Recognition of a Zn-ribbon protein by an antibody Fv

The starting design is an antibody Fv modelled against a DUF2116 family Zn-ribbon domain-containing protein from Panacibacter ginsenosidivorans, where it sits across several strands and their adjoining loops. All structures and effects described here are a structural model's predictions, plausible but untested by experiment.

Target sequence: MLENNKPHSCWNCGKTLAGRSDKKYCDDNCRNEYFNRQKETERKEIRAIDLALKRNRRILKALFKEEKDTYVKEKVLQEKGFVFNYHTHHTITKAKQDEYLFCYDYGYRKTDEGVYRIIKAFA

Starting design: VH: QVQLVQSGAEVKKPGASVKVSCKASGYTSTYGTSSWVRQAPGQGIEWMGWIVEDVEASNYAQKVQGRVTMTTDRSTSTAYMDLRSLRSDDTAVYYCARRIEGRGGEDTDSYYMYVWGQGTTVTVSS VL: DVVMTQSPLSLPVTLGQPASISCRSSQSLVGRNGRSSLNWFQQRPGQSPRRLIYKASIRDSGVPDRFSGSGSGTDFTLKISRVEAEDVGFYYCMQSKFLTKTFGGGTKVEIK

Predicted complex (target, then binder):
């Protein structure tokens, strides 16, 4: 009988497994570690996005001027660590169809001049 | 209602400079982009540049790069276009235009080049 | 710089008949939201320019509905469904996608 003894590895630790060809883990400990690592990876990914959104909001809030229109250069946002792809939602204005991207209650829009207008959502 | 009133016609010799003003009335905080275009006699519209007040950002058309400076004065709501080293082919009507921003709350629309000045004729001749 | 090419240069029309003006861009004007940053301006004799259409197809406030814009990317059209005497003048397309703005050469609309 030509047995296919090609080694296969534990999904958790990478050690060569003996026994059944459908075996995925050395033992229950390796199985539990594997699943715990998957959940932690998920938590880290979500947290990273949450932190980026909070940082973006903090940047927008700090630049926002209550008493006049707020414009900033893209470079200013970049230098502060603003992550342009992370926003919670967008709005489209009715008359001009301008898109504002929001990090919670602060929005930003790139104008035709390449600068950003910052607004605060109306409560 | 916002109106843009430009300074009066000017006659200049080649090599001189001209500074055209564009004063906004009827608004105090809808500040944004001031744009300048020109139109030579019998010709089409040529974009010259824009400036964003409060942000040191401007961009000029290549044809006038190095000879033009656009400035603003927020205290007087006036935009300026200064064109130096004038040549006969700078003879044109010069127009300013401004962006109008929605005033806040739920009105966040933006009206690019919505309000126009009446034009300022600049004639360059020897 | 982006080159904007209009045709025709002169467009004589009969009152009440349709008119169509073409504008071509040397580069795509499509932005991140799928809309094209193409504007149409009207300049009546002796007057300052007036914007008619922005984002290729959206009319400005107060612009009659006989004016319509269409197209995307590089090819655009302004249509007047029924020409009126007050529509005489020059029409210009202008791209606003790039920092350096550029106008088309213009189209003169006049009544036969």
């Amino acid at each position: 009988m030509l047995e296919n003894n090609k080694p296969h590895s534990c999904w958790n630790c990478g050690k060569t497994l003996a026994g059944r060809s459908d075996k995925k883990y050395c033992d229950d400990n390796c199985r539990n570690e594997y699943f715990n690592r998957q959940k932690e990876t998920e938590r880290k990914e979500i947290r990273a996005i949450d932190l980026a959104l909070k940082r973006n909001r903090r940047i927008l809030k700090a630049l926002f001027k209550e008493e006049k229109d707020t414009y900033v250069k893209e470079k200013v946002l970049q230098e502060k660590g603003f992550v342009f792809n992370y926003h919670t939602h967008h709005t489209i204005t009715k008359a001009k169809q301008d898109e504002y991207l929001f990090c919670y209650d602060y929005g930003y829009r790139k104008t035709d001049e390449g600068v950003y207008r910052i607004i605060k959502a109306f409560a | 209602q916002v109106q843009l009133v430009q300074s009066g016609a000017e006659v200049k010799k080649p090599g001189a400079s001209v500074k055209v003003s564009c004063k906004a009335s009827g608004y105090t905080s809808t500040y944004g982009t001031s744009s300048w275009v020109r139109q030579a006699p019998g010709q089409g519209i040529e974009w010259m540049g824009w400036i964003v007040e409060d942000v040191e950002a401007s961009n000029y058309a290549q044809k006038v790069q190095g000879r033009v400076t656009m400035t603003t004065d927020r205290s007087t709501s006036t935009a300026y276009m200064d064109l130096r080293s004038l040549r006969s082919d700078d003879t044109a009507v010069y127009y300013c235009a401004r962006r109008i921003e929605g005033r806040g709350g739920e009105d966040t629309d933006s009206y690019y080049m919505y309000v126009w000045g009446q034009g300022t004729t600049v004639t360059v001749s020897s | 710089d982006v080159v904007m090419t209009q045709s025709p240069l002169s467009l004589p029309v009969t009152l009440g008949q349709p008119a169509s003006i073409s504008c071509r861009s040397s580069q795509s004007l499509v932005g991140r939201n799928g809309r094209s940053s193409l504007n149409w301006f009207q300049q009546r004799p002796g007057q300052s320019p007036r914007r008619l259409i922005y984002k290729a197809s959206i009319r400005d406030s107060g612009v009659p509905d006989r004016f319509s814009g269409s197209g995307s990317g590089t090819d655009f059209t302004l249509k007047i469904s029924r020409v009126e005497a007050e529509d005489v003048g020059f029409y210009y397309c202008m791209q606003s996608k790039f920092l350096t703005k550029t106008f088309g050469g213009g189209t003169k609309v006049e009544i036969k």

Numbering runs sequentially along each chain and follows no antibody scheme. Heavy-chain W50 and R99 meet target E113, while heavy-chain E101 faces target Y71, R109 and R117. The light chain lies along target A95 to E99 and also reaches target D112. This design is the current lead at the outset.

The first variant makes the heavy-chain replacements Y31N and E101L. The backbone of Y31, in CDR-H1, hydrogen-bonds to target D69, while E101, in CDR-H3, bonds to target Y71 and forms salt bridges with target R109 and R117. The variant scores below the current lead and cannot be placed reliably on the target. Leucine's inability to pair with arginines is a plausible cause, though Y31N may contribute.

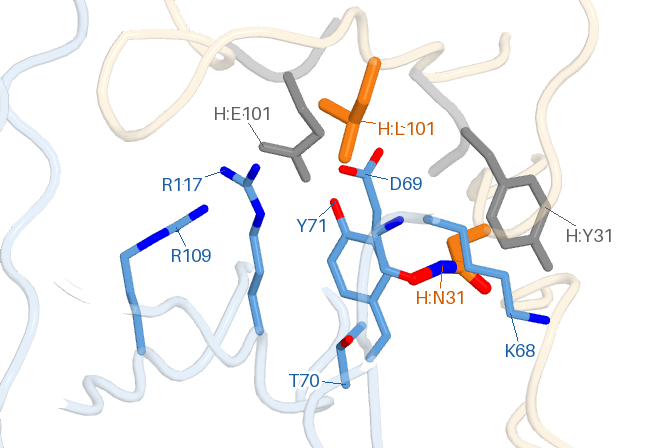
Heavy-chain E101L and Y31N near target D69, Y71, R109 and R117, with old side chains gray, new ones orange and target residues blue. These views use one predicted model apiece and draw its polar contacts as dashes; the text follows the consensus of the predictions, so the two can differ.

Heavy-chain S29R is combined with light-chain R32M and S96D. The old residues respectively graze target D69, form a salt bridge with target E99 and hydrogen-bond to target D112. The predicted effect is negative, and no dependable arrangement emerges. Methionine gives up a charge pair, and the new aspartate may repel target D112.

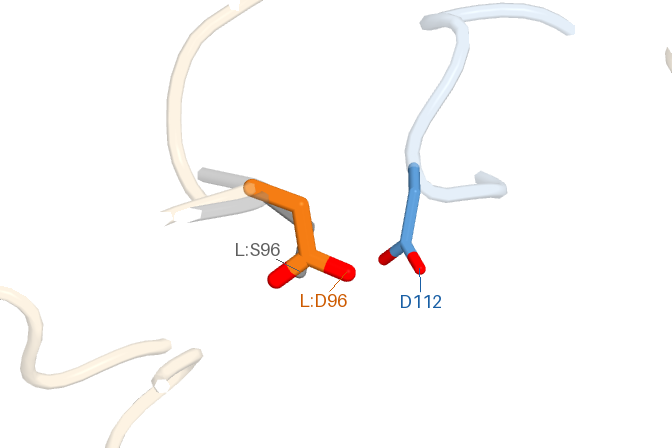
Light-chain S96D beside target D112.

Another variant carries heavy-chain V52N, E101M and Y112N. V52 rests against target Y71, E113 and V115, E101 pairs with the target arginines, and Y112 brushes target D112 and E113. These replacements are predicted to diminish binding and leave the placement uncertain. Losing the glutamate's charge is again suspect, as is losing valine's nonpolar surface.

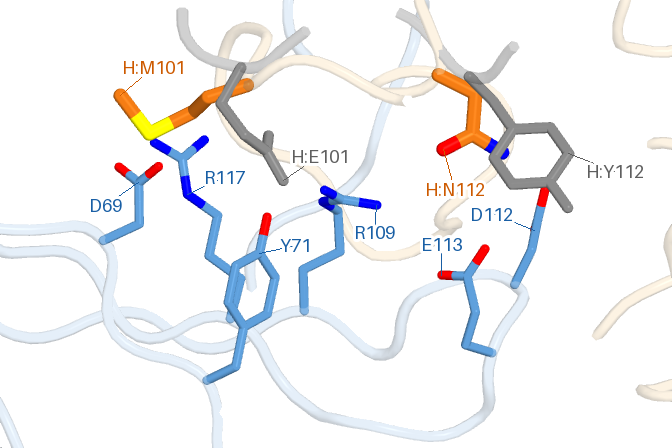
Heavy-chain E101M and Y112N, overlaid on the earlier pose, near target Y71, R109, D112, E113 and R117.

Within CDR-H3, heavy-chain R103S and Y111F replace an arginine that skims target D69 and a tyrosine lying against target K96. The pair is predicted to be harmless but no improvement, so the current lead stays. Neither new residue keeps a steady contact, suggesting that the old contacts matter little in this design.

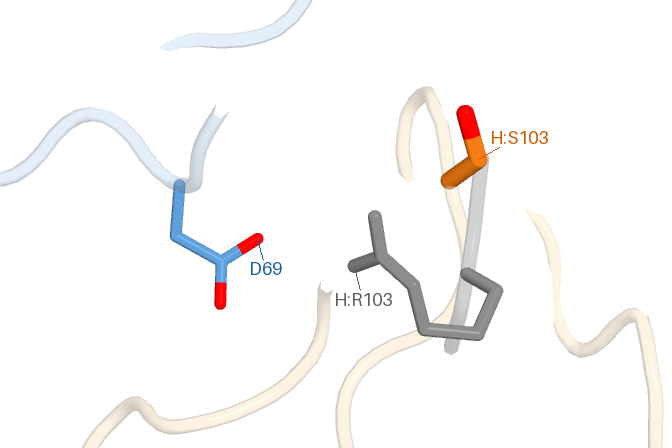
Heavy-chain R103S with target D69.

Heavy-chain Y31F and G105I come with light-chain I58D. Y31 has its backbone bond to target D69, G105 just reaches target F122, and I58 leans on target Q97. This combination scores below the current lead, with no trustworthy pose. Isoleucine may restrict a loop that glycine leaves flexible, or aspartate may be a poor substitute for a nonpolar contact.

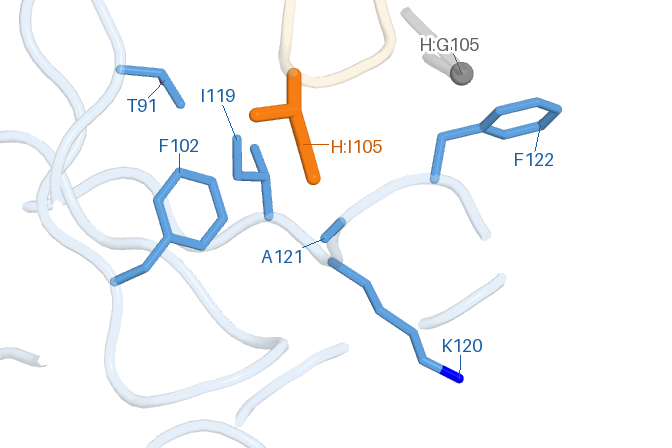
Heavy-chain G105I, overlaid on the earlier pose, near target T91, F102, I119 and F122.

Heavy-chain T33V and light-chain I58L preserve side-chain size. T33 touches and hydrogen-bonds to target E113, and I58, in CDR-L2, meets target Q97. Together they are predicted to boost binding, and the variant becomes the current lead. Valine stays against target E113 without the hydrogen bond, leucine stays against target Q97, and light-chain R32 gains contact with target L101. A subtly better fit may be responsible, but neither replacement can be credited alone.

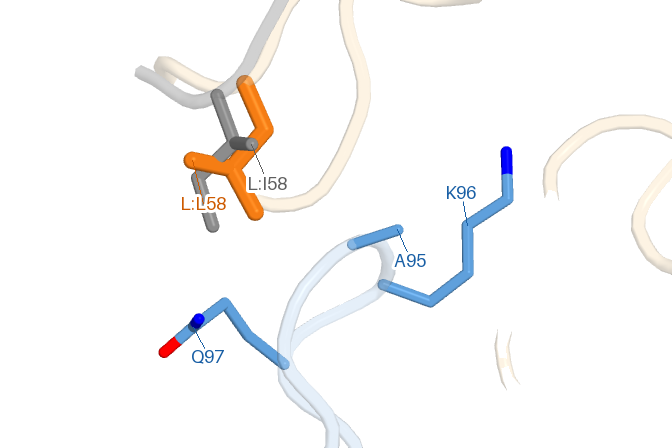
Light-chain I58L beside target A95, K96 and Q97.

On this background, heavy-chain Y31V joins light-chain R32H and F98Y. Y31 now only brushes target D69 and Y71, R32 pairs with target E99 and touches target L101, and F98 grazes target D112. The predicted effect is negative. Valine and histidine make no lasting contacts, and the new tyrosine stays marginal. The lost salt bridge is a likely cost, since histidine is shorter than arginine and mostly neutral.

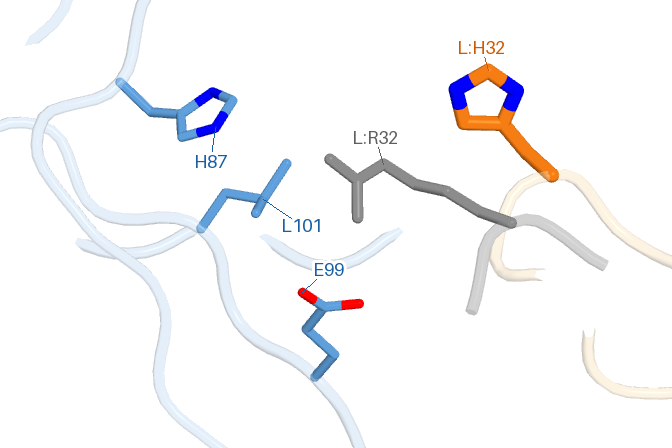
Light-chain R32H with target H87, E99 and L101.

Light-chain S37W and L99Y introduce aromatic rings into CDR-L1 and CDR-L3. S37 has no regular target partner, whereas L99 lies against target E113. The variant scores far below the current lead, and its docking is unresolved. Crowding by either ring is conceivable, but no contacts establish it.

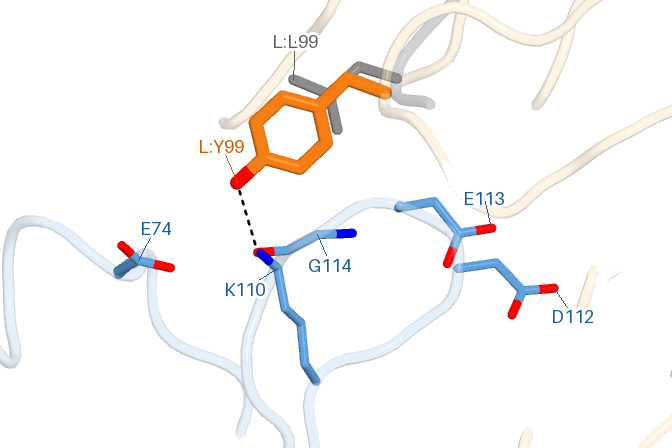
Light-chain L99Y near target D112, E113 and G114.

Heavy-chain D54Q accompanies light-chain L99K and K101R. In the current lead D54 has no steady partner, L99 touches target E113, and K101 hydrogen-bonds to the backbone of target D112. The set is predicted to be helpful and is carried forward. Arginine keeps the backbone bond, lies against target D112 and adds a salt bridge to target E113, while the new lysine skims target E113 and G114 and the glutamine stays free. Positive charge probably suits this acidic loop, although the replacements are not tested separately. Elsewhere, target K96 loses both its salt bridge to light-chain D60 and its unfavorable closeness to light-chain R51.

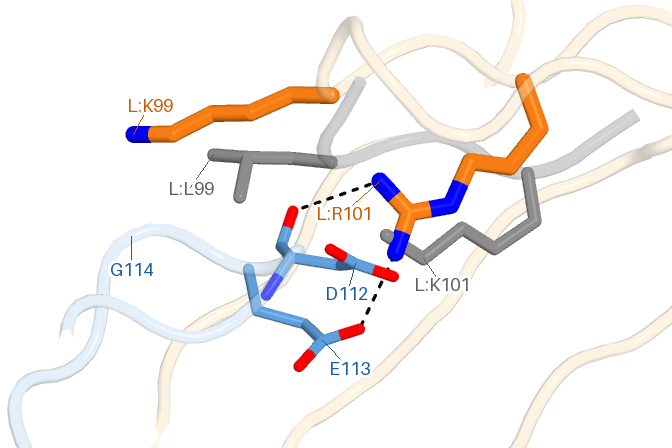
Light-chain K101R and L99K beside target D112, E113 and G114.

Heavy-chain Y31Q is next paired with light-chain K55I. In the new lead, Y31 nestles against target Y71, T111 and V115 and hydrogen-bonds to target T111 and E113. K55 bonds to the backbone of target K96 and Q97 and pairs with target D98. The predicted effect is strongly negative. Glutamine merely grazes target D69 and isoleucine target K96, while nearby heavy-chain contacts rearrange. Losing both an aromatic anchor and a charged one probably explains the size of the drop.

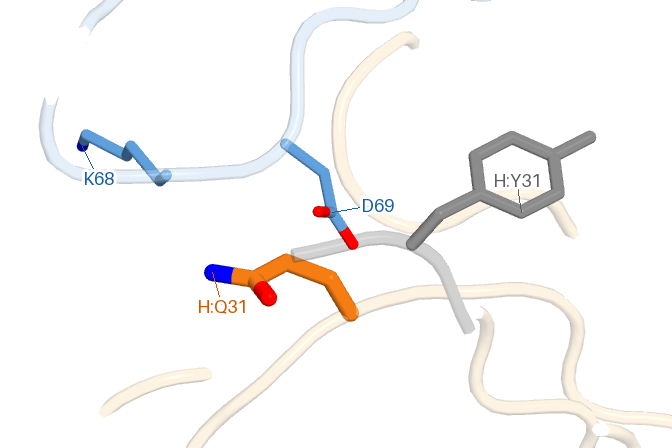
Heavy-chain Y31Q near target K68 and D69, with the old binder overlaid on the new pose.

Light-chain Y54A and S96N alter a framework tyrosine lightly touching target A95 and K96 and a CDR-L3 serine bonded to target D112. They are predicted to be harmful. Alanine contacts target K96 and asparagine retains the hydrogen bond, so local contacts explain little. The pose shifts, however, and the cost may lie in parting heavy-chain V55 from target V115 and heavy-chain D109 from target T93 and K96, despite gains elsewhere.

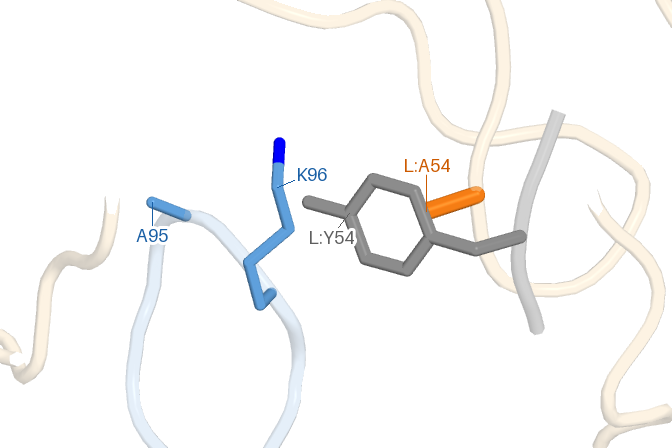
Light-chain Y54A beside target A95 and K96.

Heavy-chain V55F, S58T and G105V are made together. Only V55, in CDR-H2, has steady contacts, with target K73 and V115. The variant scores above the current lead and takes its place. Phenylalanine keeps those contacts and extends over target Y71 and V72, while the other new residues find no regular partner. Heavy-chain E101 also settles against target Y71, and heavy-chain Y112 leaves target K96. Broader coverage of the strands by the ring is a reasonable explanation, though indirect effects of the other replacements remain possible.

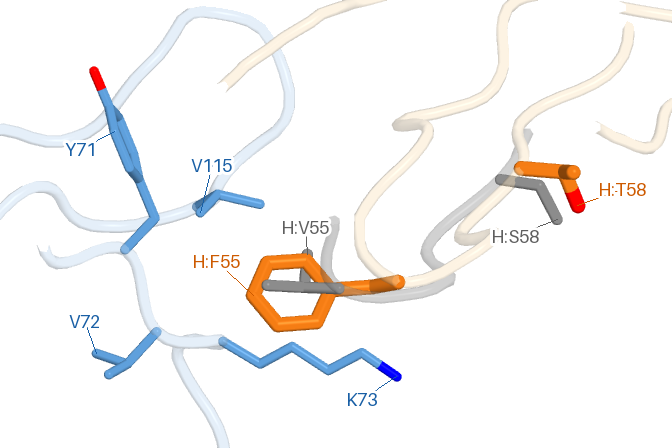
Heavy-chain V55F and S58T with target Y71, V72, K73 and V115.

Heavy-chain Y31V and light-chain K55L replace the tyrosine held among target Y71, T111, E113 and V115 and the lysine bonded to target K96, Q97 and D98. They are predicted to diminish binding sharply, and the model finds no reliable placement. Neither new side chain can form hydrogen bonds or salt bridges, so both networks are presumably lost.

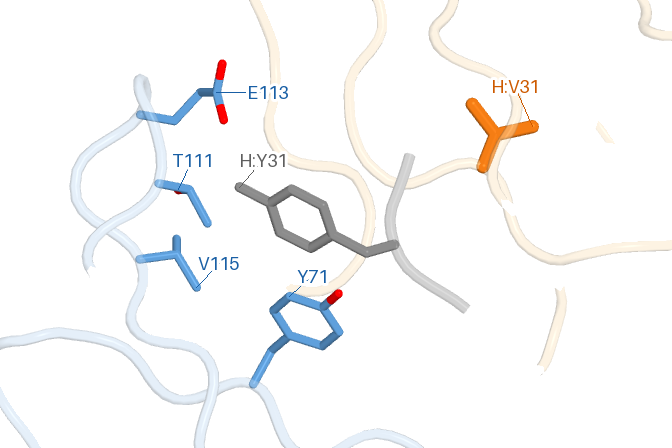
Heavy-chain Y31V, overlaid on the earlier pose, with target Y71, T111, E113 and V115.

Heavy-chain Y31S and light-chain R32A shorten that same tyrosine and an arginine that now hydrogen-bonds to target H87, pairs with target E99 and rests on target L101. The result scores far below the current lead, with its position undetermined. Such small side chains probably cannot reach either patch.

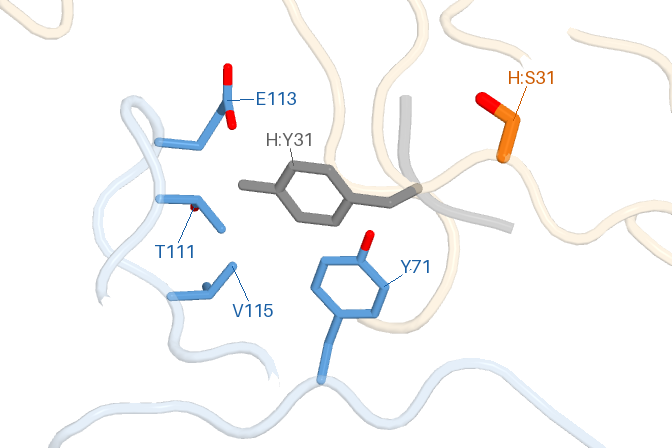
Heavy-chain Y31S with target Y71, T111, E113 and V115.

The best design overall carries heavy-chain T33V, D54Q, V55F, S58T and G105V with light-chain I58L, L99K and K101R. It scores far above the starting design, and its interface is predicted with moderate confidence.

Final design: VH: QVQLVQSGAEVKKPGASVKVSCKASGYTSTYGVSSWVRQAPGQGIEWMGWIVEQFEATNYAQKVQGRVTMTTDRSTSTAYMDLRSLRSDDTAVYYCARRIEGRGVEDTDSYYMYVWGQGTTVTVSS VL: DVVMTQSPLSLPVTLGQPASISCRSSQSLVGRNGRSSLNWFQQRPGQSPRRLIYKASLRDSGVPDRFSGSGSGTDFTLKISRVEAEDVGFYYCMQSKFKTRTFGGGTKVEIK

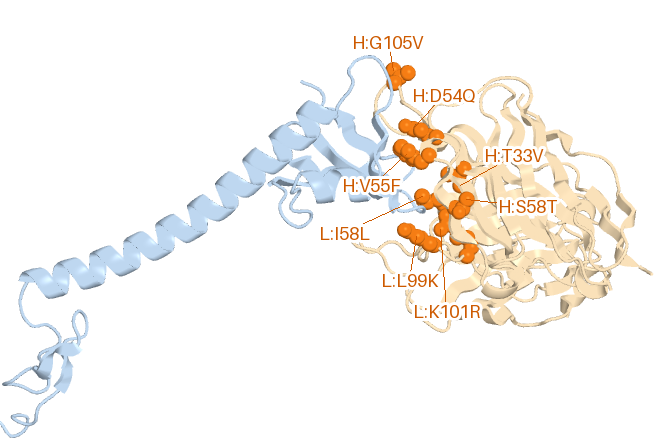
The whole final complex, with the target pale blue, the binder pale orange and side chains that differ from the start as orange spheres.

The predictions favor aromatic rings over the strands around target Y71 and V115, with a hydrogen-bonding tyrosine at heavy-chain 31 and phenylalanine at heavy-chain 55. Around these they favor matched charges: heavy-chain E101 opposite target R109, heavy-chain R99 and light-chain R101 at the loop bearing target D112 and E113, light-chain K55 at target D98, and light-chain R32 at target E99. Modest aliphatic side chains suit heavy-chain 33 and light-chain 58.

Because every variant changes several positions, these assignments remain inferences. With that reservation, the predictions argue against replacing heavy-chain Y31, removing the charge at heavy-chain 101 or light-chain 32 or 55, placing acids at light-chain 58 or 96, and putting bulky rings at light-chain 37 and 99 together.